The target is 2-C-methyl-D-erythritol 2,4-cyclodiphosphate synthase from Bacillota.

Target sequence: MTNRIGQGIDVHPLVANRPLILGGVHIPFEKGLEGDTDGDVLTHAYMDAILGALAMGDLGTYFHAEDPDVKGASSVALMARVVEMMAHAHYQVISADLTIVAQRPKVAPYIQAIRQNLSRASGCPLDYFSVKATTTDHLGALGREEGILALATVLLAPV

Starting binder sequence: MPERLSNEELIEGLVAFAVRYARTPEEMVEYVQFIAAELRDGGNYEISDEERAEVVRLYREAR

Predicted structure:
């Protein structure tokens, strides 16, 4: 068995009357992310990265919008299922590098809480779990605050 | 959907999987409890005292 790399990319629209959840952390803002779950685009990208590293496809392969266990579910609950799948495959996350692309809100005050939460959720040691944020300098849909994009890269190793 | 793990399978898998994350047997128990709760009952499920003891035993063997 050998180390495996995975990548996830996810985008969700910003809409009124929803809480903003990133990495399982509630961020005060006038809008939140739309989706079949809690719209946590960062946790979704991270789960897709893990599944990608396992060559098991993506979230859509396993978590269907019409499933009552998925509709409205917290993305942390879905992450626990992905962790079960990863443990069954005898792999662990040994490094993760996540990026949030958002014009607003400023997420810098929440980065450490996000790191702690996703490190815990996935069993990846905190020192190997990086989260960072950037804008598009007002360019394009992300710069017009129409949505938030998340990227995740992971390195898995055999257990 | 891949087959669900029994609690015994889950405990063995999580201890081996997260031994680098958990720095103490107590942290490993908390981690296993957290994942099991999310998988079984949306945060309301508790693993048994026997299961907690098994987690501690496996953690000490793995370190």
């Amino acid at each position: 068995m050998t180390n495996r790399i995975g990548q996830g990319i996810d985008v969700h629209p910003l809409v009124a009357n929803r809480p903003l959840i990133l990495g399982g952390v509630h961020i005060p803002f006038e809008k939140g992310l739309e989706g079949d779950t809690d719209g946590d685009v960062l946790t979704h990208a991270y789960m897709d990265a893990i599944l990608g590293a396992l060559a098991m496809g993506d979230l859509g392969t396993y978590f269907h919008a019409e499933d009552p266990d998925v509709k409205g579910a917290s993305s942390v609950a879905l992450m626990a299922r992905v962790v079960e799948m990863m443990a069954h495959a005898h792999y662990q996350v040994i490094s993760a590098d996540l990026t949030i692309v958002a014009q607003r809100p400023k997420v810098a005050p929440y980065i450490q809480a996000i790191r702690q939460n996703l490190s815990r959720a996935s069993g990846c040691p905190l020192d190997y779990f990086s989260v960072k944020a950037t804008t598009t300098d007002h360019l394009g849909a992300l710069g017009r605050e129409e949505g938030i994009l998340a990227l995740a890269t992971v390195l898995l190793a055999p257990v | 959907m891949p087959e669900r793990l029994s609690n015994e399978e889950l405990i063995e898998g999580l201890v081996a999987f997260a031994v680098r994350y958990a720095r103490t047997p107590e942290e490993m128990v908390e981690y296993v409890q957290f994942i099991a709760a999310e998988l079984r009952d949306g945060g309301n499920y508790e693993i048994s005292d026997e299961e907690r003891a098994e987690v501690v035993r496996l953690y000490r063997e793995a370190r």

All structures and effects on binding described here were computed rather than measured.

The first mutant combined F17M, A18G, A36V and L39S, and was predicted to bind better than the starting design. The binder's Phe17 had lain against the target's Val83, Met86, Tyr91, Gln92 and Ser122, whereas the more flexible Met17 met Ala87 and Gln92. In the second helix, Leu39 had covered the target's Ala80, Arg81 and Glu84. Ser39 stayed by Ala80 and hydrogen-bonded to Glu84, plausibly a better match for a carboxylate. Positions 18 and 36 had no lasting target contact before or after. No mutation could be credited alone, and all four entered the baseline.

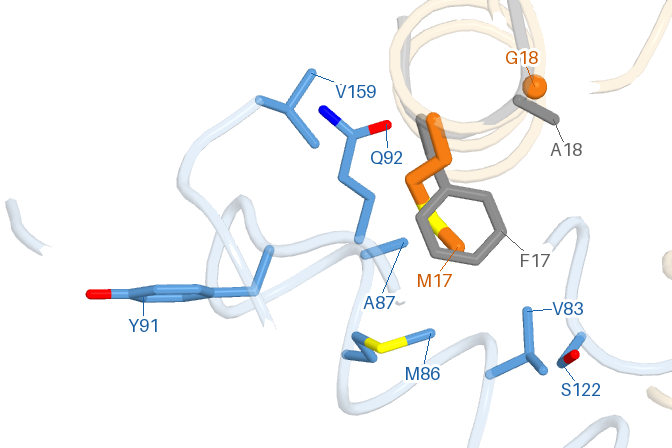
F17M and A18G near the target's Val83, Ala87 and Gln92, with old side chains in gray, new ones in orange and target residues in blue. In every panel, a dashed line is a polar contact in that particular model; the text goes by what most predictions agree on, which may be fewer bonds.

With P2S, L14Q, I35V and R40E, the modelled interface deteriorated sharply, leaving no reliable placement for the binder. Its Pro2 had rested on the target's Met56, Tyr62 and Met85, while Ile35 and, marginally, Leu14 had touched Val83. Arg40 had formed a salt bridge with the target's Glu84. Thinner hydrophobic cover and the charge reversal could both have contributed.

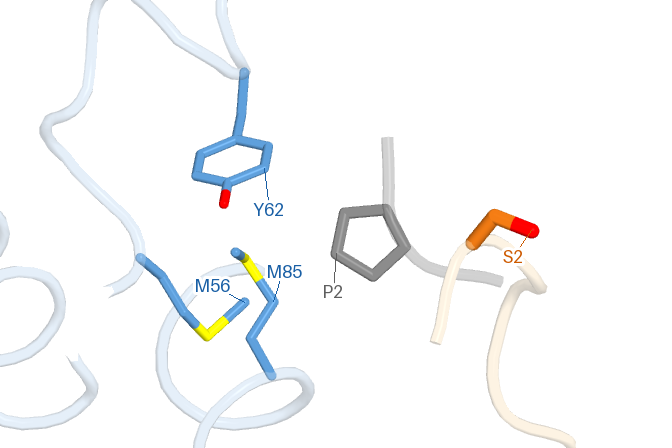
P2S, overlaid on the baseline pose, with the target's Met56, Tyr62 and Met85.

G13W alone was predicted to weaken binding greatly, and no convincing complex emerged. Gly13, in the binder's first helix, had only grazed the target's Ala87. The helices probably passed too close there to admit an indole ring.

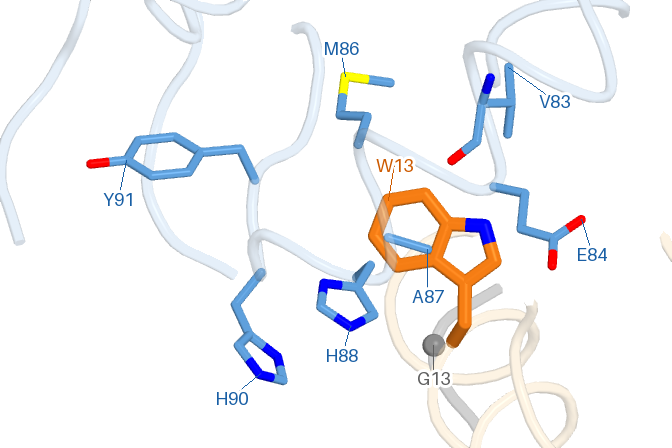
G13W, overlaid on the baseline pose, with the target's Met86, Ala87 and His88.

The pair L14R and I35T also came out far behind in the prediction, without a dependable pose. Both original side chains had faced the target's Val83, Ile35 more closely. A charge and a hydroxyl were likely poor partners for that nonpolar residue.

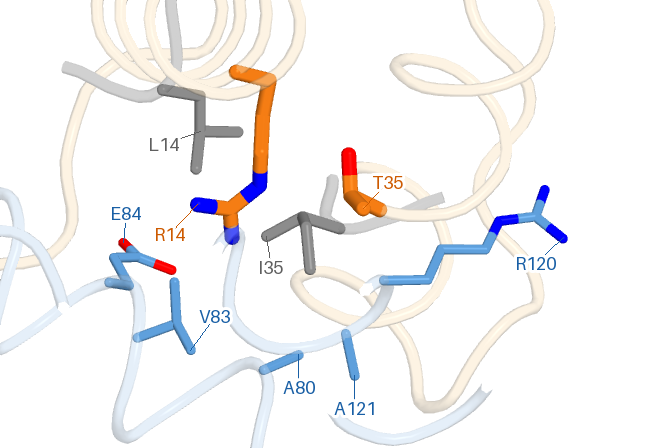
L14R and I35T with the target's Ala80, Val83 and Glu84.

For R4H with L10S, the predicted effect was positive. The binder's Arg4 had made a salt bridge with the target's Glu84, but had also held its positive charge near Arg81. His4 gave up the bridge and kept the Arg81 contact, presumably with less repulsion. Ser10 replaced a leucine's nonpolar contact with Glu84 by a hydrogen bond. The binder's N-terminal loop shifted too: Met1 traded the target's Tyr62 for Val70, Pro2 traded Met85 for Phe63 and gained a backbone hydrogen bond to Arg81, and Leu5 lost its backbone bond to Glu84. Both mutations joined the baseline, their separate shares unknown.

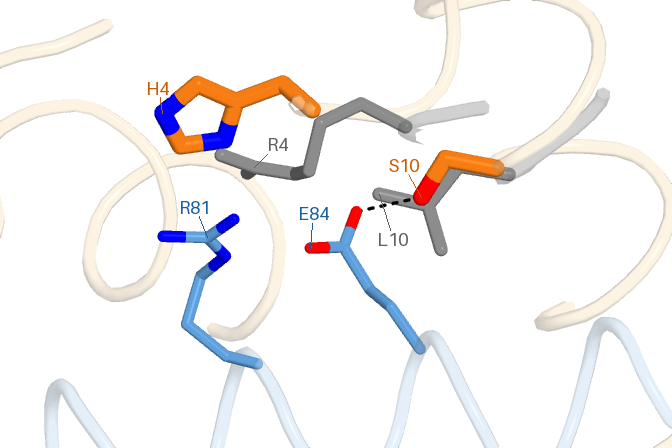
R4H and L10S with the target's Arg81 and Glu84.

A mutant carrying S10T, Y21S, F34R and E38L was predicted to bind much worse, and its position on the target was uncertain. The binder's Tyr21 had covered the target's Arg120 and Gly123, and Phe34 had spanned Val76, Arg120 and Ala121. Removing both rings while bringing a positive charge toward Arg120 was a plausible cause. Changes to Ser10, bonded to the target's Glu84, and Glu38, beside its Val76, may have added to the loss.

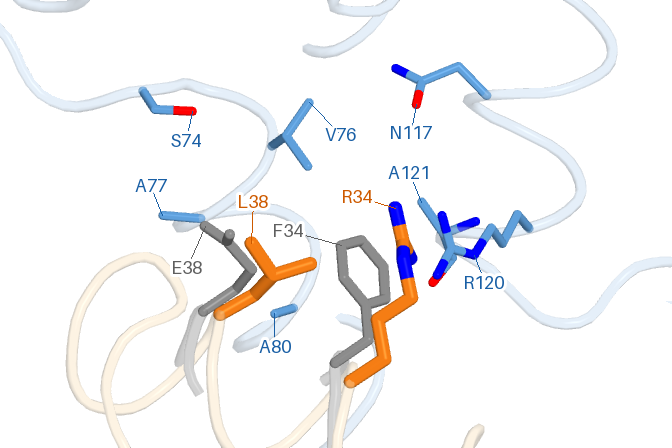
F34R and E38L with the target's Val76, Ala80, Arg120 and Ala121.

E3S and F34L together made the modelled interface far poorer, although the binder still docked. Position 3 brushed the target's Arg81 with either side chain. Leu34 retained the target's Arg120 but no longer reached Val76 or Ala121. This suggested that the broad phenyl ring mattered, though F34L was not tested alone.

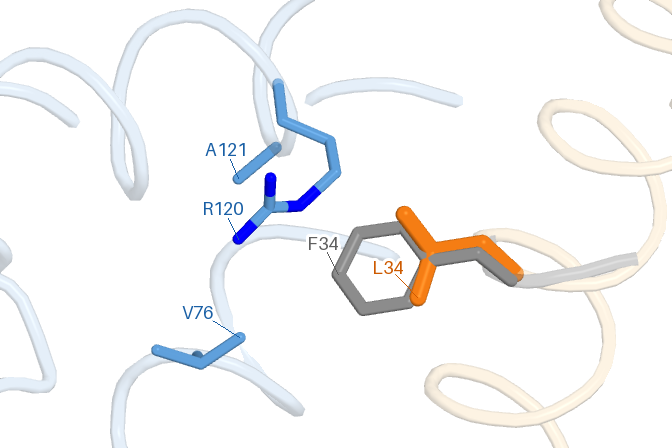
F34L with the target's Val76, Arg120 and Ala121.

The predicted effect of H4R, M17L, Y21A and S39Y was strongly negative, with no trustworthy binding mode. These mutations restored a positive charge to the position beside the target's Arg81 and removed the ring over Arg120 and Gly123. They also replaced a serine bonded to the target's Glu84 with a bulky tyrosine, and put a branched residue where Met17 had touched Val83, Ala87, Gln92 and Val159. Any of these could have hurt.

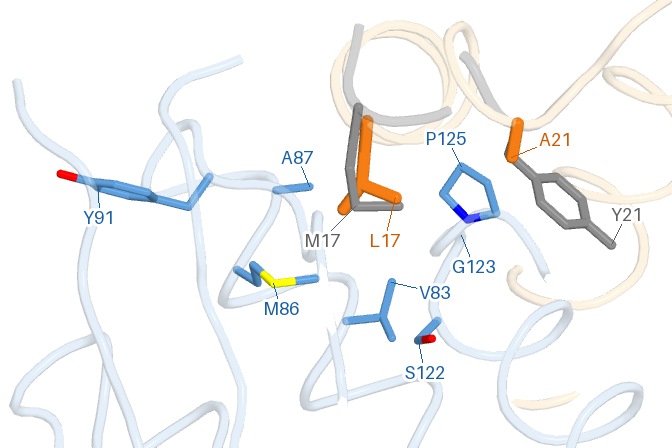
M17L and Y21A with the target's Val83, Ala87, Tyr91 and Gly123.

On its own, R40E was predicted to weaken binding severely, and the model no longer settled on a pose. The binder's Arg40 had paired with the target's Glu84, so glutamate probably turned attraction into repulsion. This reversal may also have been enough to explain the earlier mutant that contained it.

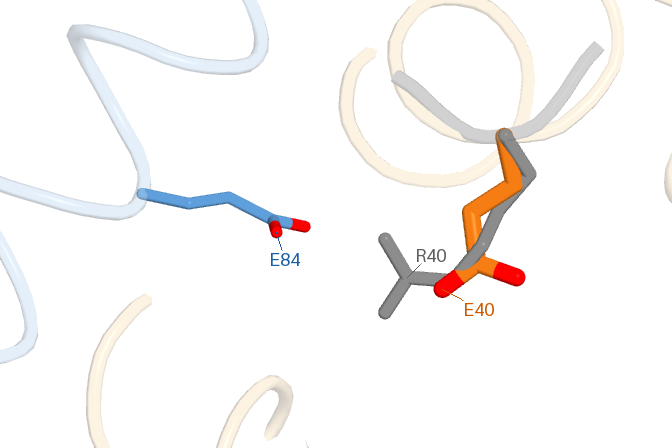
R40E with the target's Glu84.

P2M with Y31D fell far behind the baseline in the prediction and could not be placed reliably. The binder's Pro2 had nestled against the target's Tyr62 and Phe63, and methionine may have loosened that loop. Tyr31 had lain against the target's Gly123 and hydrogen-bonded to its backbone. A short, charged aspartate was unlikely to reproduce either interaction.

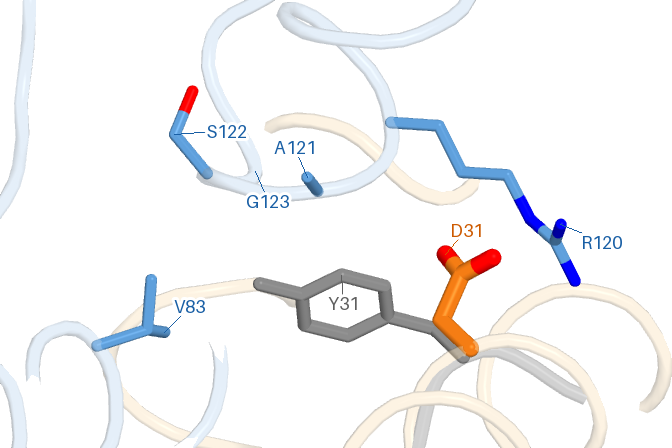
Y31D, overlaid on the baseline pose, with the target's Arg120, Ser122 and Gly123.

The L14F mutant was predicted to bind worse. Leu14 had only skimmed the target's Val83 and Ala87, while Phe14 pressed against Val83 and Glu84. Elsewhere, the binder's His4 gained a hydrogen bond to Glu84 and Ala16 reached Val159, but Met17 exchanged Ala87 and Val159 for Met86, and Tyr31 lost its bond to Gly123. The larger ring may have improved local contact at the cost of how the helices sat.

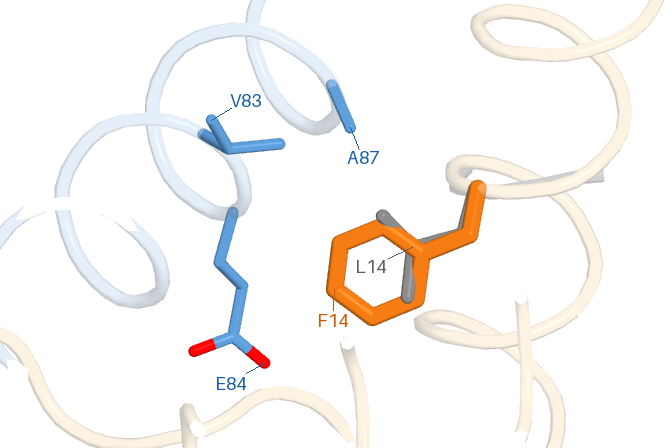
L14F with the target's Val83, Glu84 and Ala87.

When M1L, A16T, M17L and R20K were combined, the modelled interface deteriorated greatly and no credible pose remained. The binder's Met1 had contacted the target's Phe63, Val70 and Leu78, with a backbone hydrogen bond to Asp67. Ala16 had been at the edge of the target's Val159, Met17 in the patch around Val83 and Gln92, and Arg20 along Ile94 and Pro125. The substitutions were chemically mild, so side-chain shape and reach may have mattered, but the contacts identified no single cause.

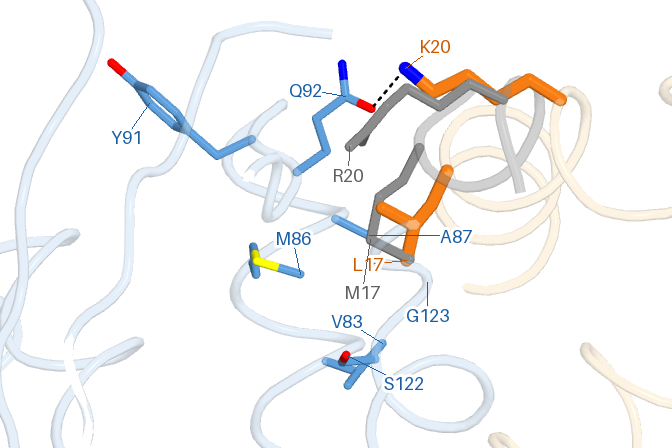
M17L and R20K with the target's Val83, Ala87, Gln92 and Gly123.

E3Y left predicted binding about the same. Glu3 had hardly met the target's Arg81, whereas Tyr3 leaned on Met85, and the binder's Tyr21 picked up Pro125. However, Met1 lost the target's Val70, and Pro2 lost Phe63 and its backbone bond to Arg81. Gains and losses apparently cancelled, and the mutation was not kept.

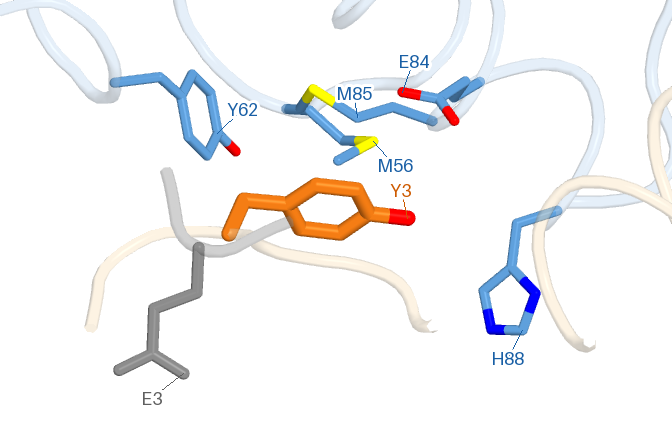
E3Y, with the baseline binder overlaid on the mutant's pose, near the target's Tyr62, Met85 and His88.

Together, E3M, E9I, R20P and S39A were predicted to bind far worse, with no well-defined complex. The binder's Glu3 and Glu9 had only fringe contacts, with the target's Arg81 and His88 respectively. Likelier causes were the proline, which could distort the first helix while removing the side chain that reached the target's Ile94 and Pro125, and the loss of the Ser39 hydroxyl bonded to Glu84.

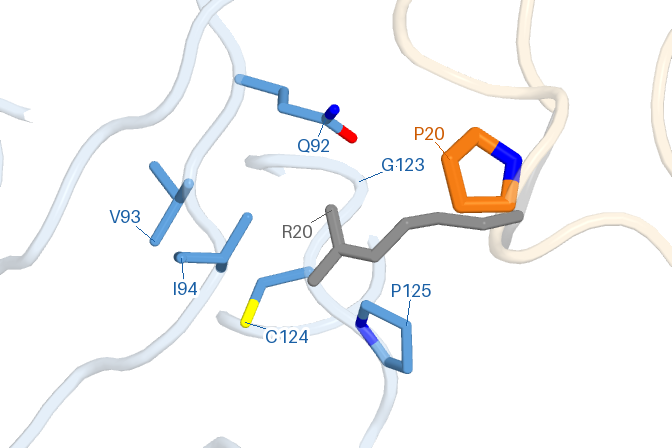
R20P, overlaid on the baseline pose, with the target's Gln92, Ile94 and Pro125.

P2F and R40Y had a large negative predicted effect, and the binder's placement became unreliable. Phenylalanine replaced the compact, rigid proline beside the target's Tyr62 and Phe63, and tyrosine could not maintain the salt bridge to Glu84. The second change was consistent with a need for positive charge at binder position 40, although either could have been responsible.

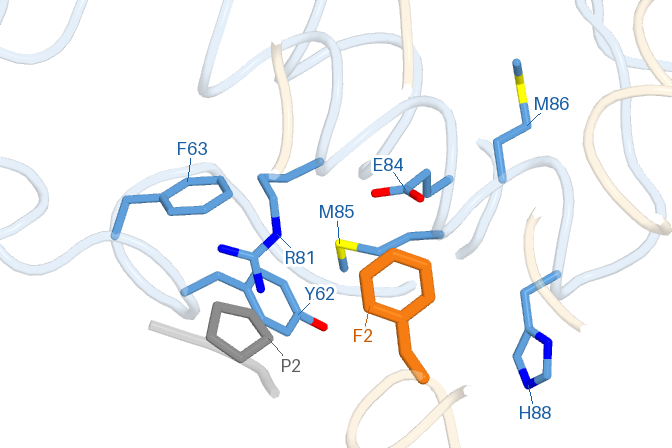
P2F, overlaid on the baseline pose, with the target's Tyr62, Phe63, Arg81 and Met85.

With Y31W, the modelled interface improved. Tyr31 had contacted the target's Gly123 and bonded to its backbone. Trp31 covered both Arg120 and Gly123 and hydrogen-bonded to the Arg120 backbone instead. The indole probably helped by offering a wider face while retaining a hydrogen-bond donor. The binder's Met17 also exchanged the target's Val159 for Met86, and Ile35 exchanged Glu84 for the better-matched Val83. The mutation was kept.

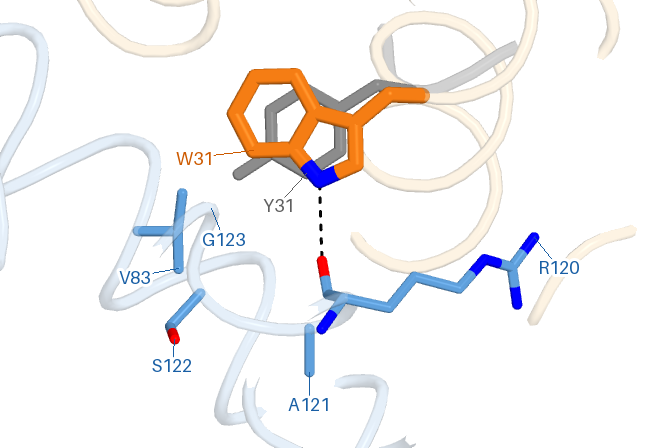
Y31W with the target's Arg120, Ala121 and Gly123.

This mutant was the best overall, carrying R4H, L10S, F17M, A18G, Y31W, A36V and L39S. It had a confidently modelled interface and was predicted to bind far better than the starting design.

Final binder sequence: MPEHLSNEESIEGLVAMGVRYARTPEEMVEWVQFIVAESRDGGNYEISDEERAEVVRLYREAR

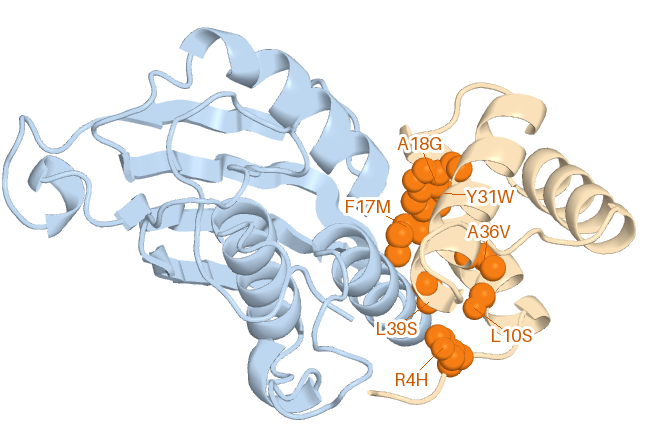
The final complex, with the target in pale blue, the binder in pale orange and side chains that differ from the start as orange spheres.

The predictions favored polar partners around the target's Glu84: small hydrogen-bonding residues at binder positions 10 and 39, and a positive charge at 40. They also favored aromatic cover from the target's Arg120 to Gly123, supplied by Tyr21, Trp31 and Phe34, with Phe34 extending to Val76. Between these sites, the binder's Met17 and Ile35 gave nonpolar contact around the target's Val83, while Arg20 reached Ile94 and Pro125. In the binder's N-terminal loop, the preferred arrangement had Met1 and Pro2 by the target's Phe63 and Tyr62, and histidine at position 4 beside Arg81.

Single mutations supported tryptophan at binder position 31 and argued against an acid at 40 and large rings at 13 and 14. Combined mutations suggested, less firmly, avoiding polar residues facing the target's Val83, replacement of the binder's Pro2, proline in its first helix, and loss of its aromatic rings at 21, 31 and 34.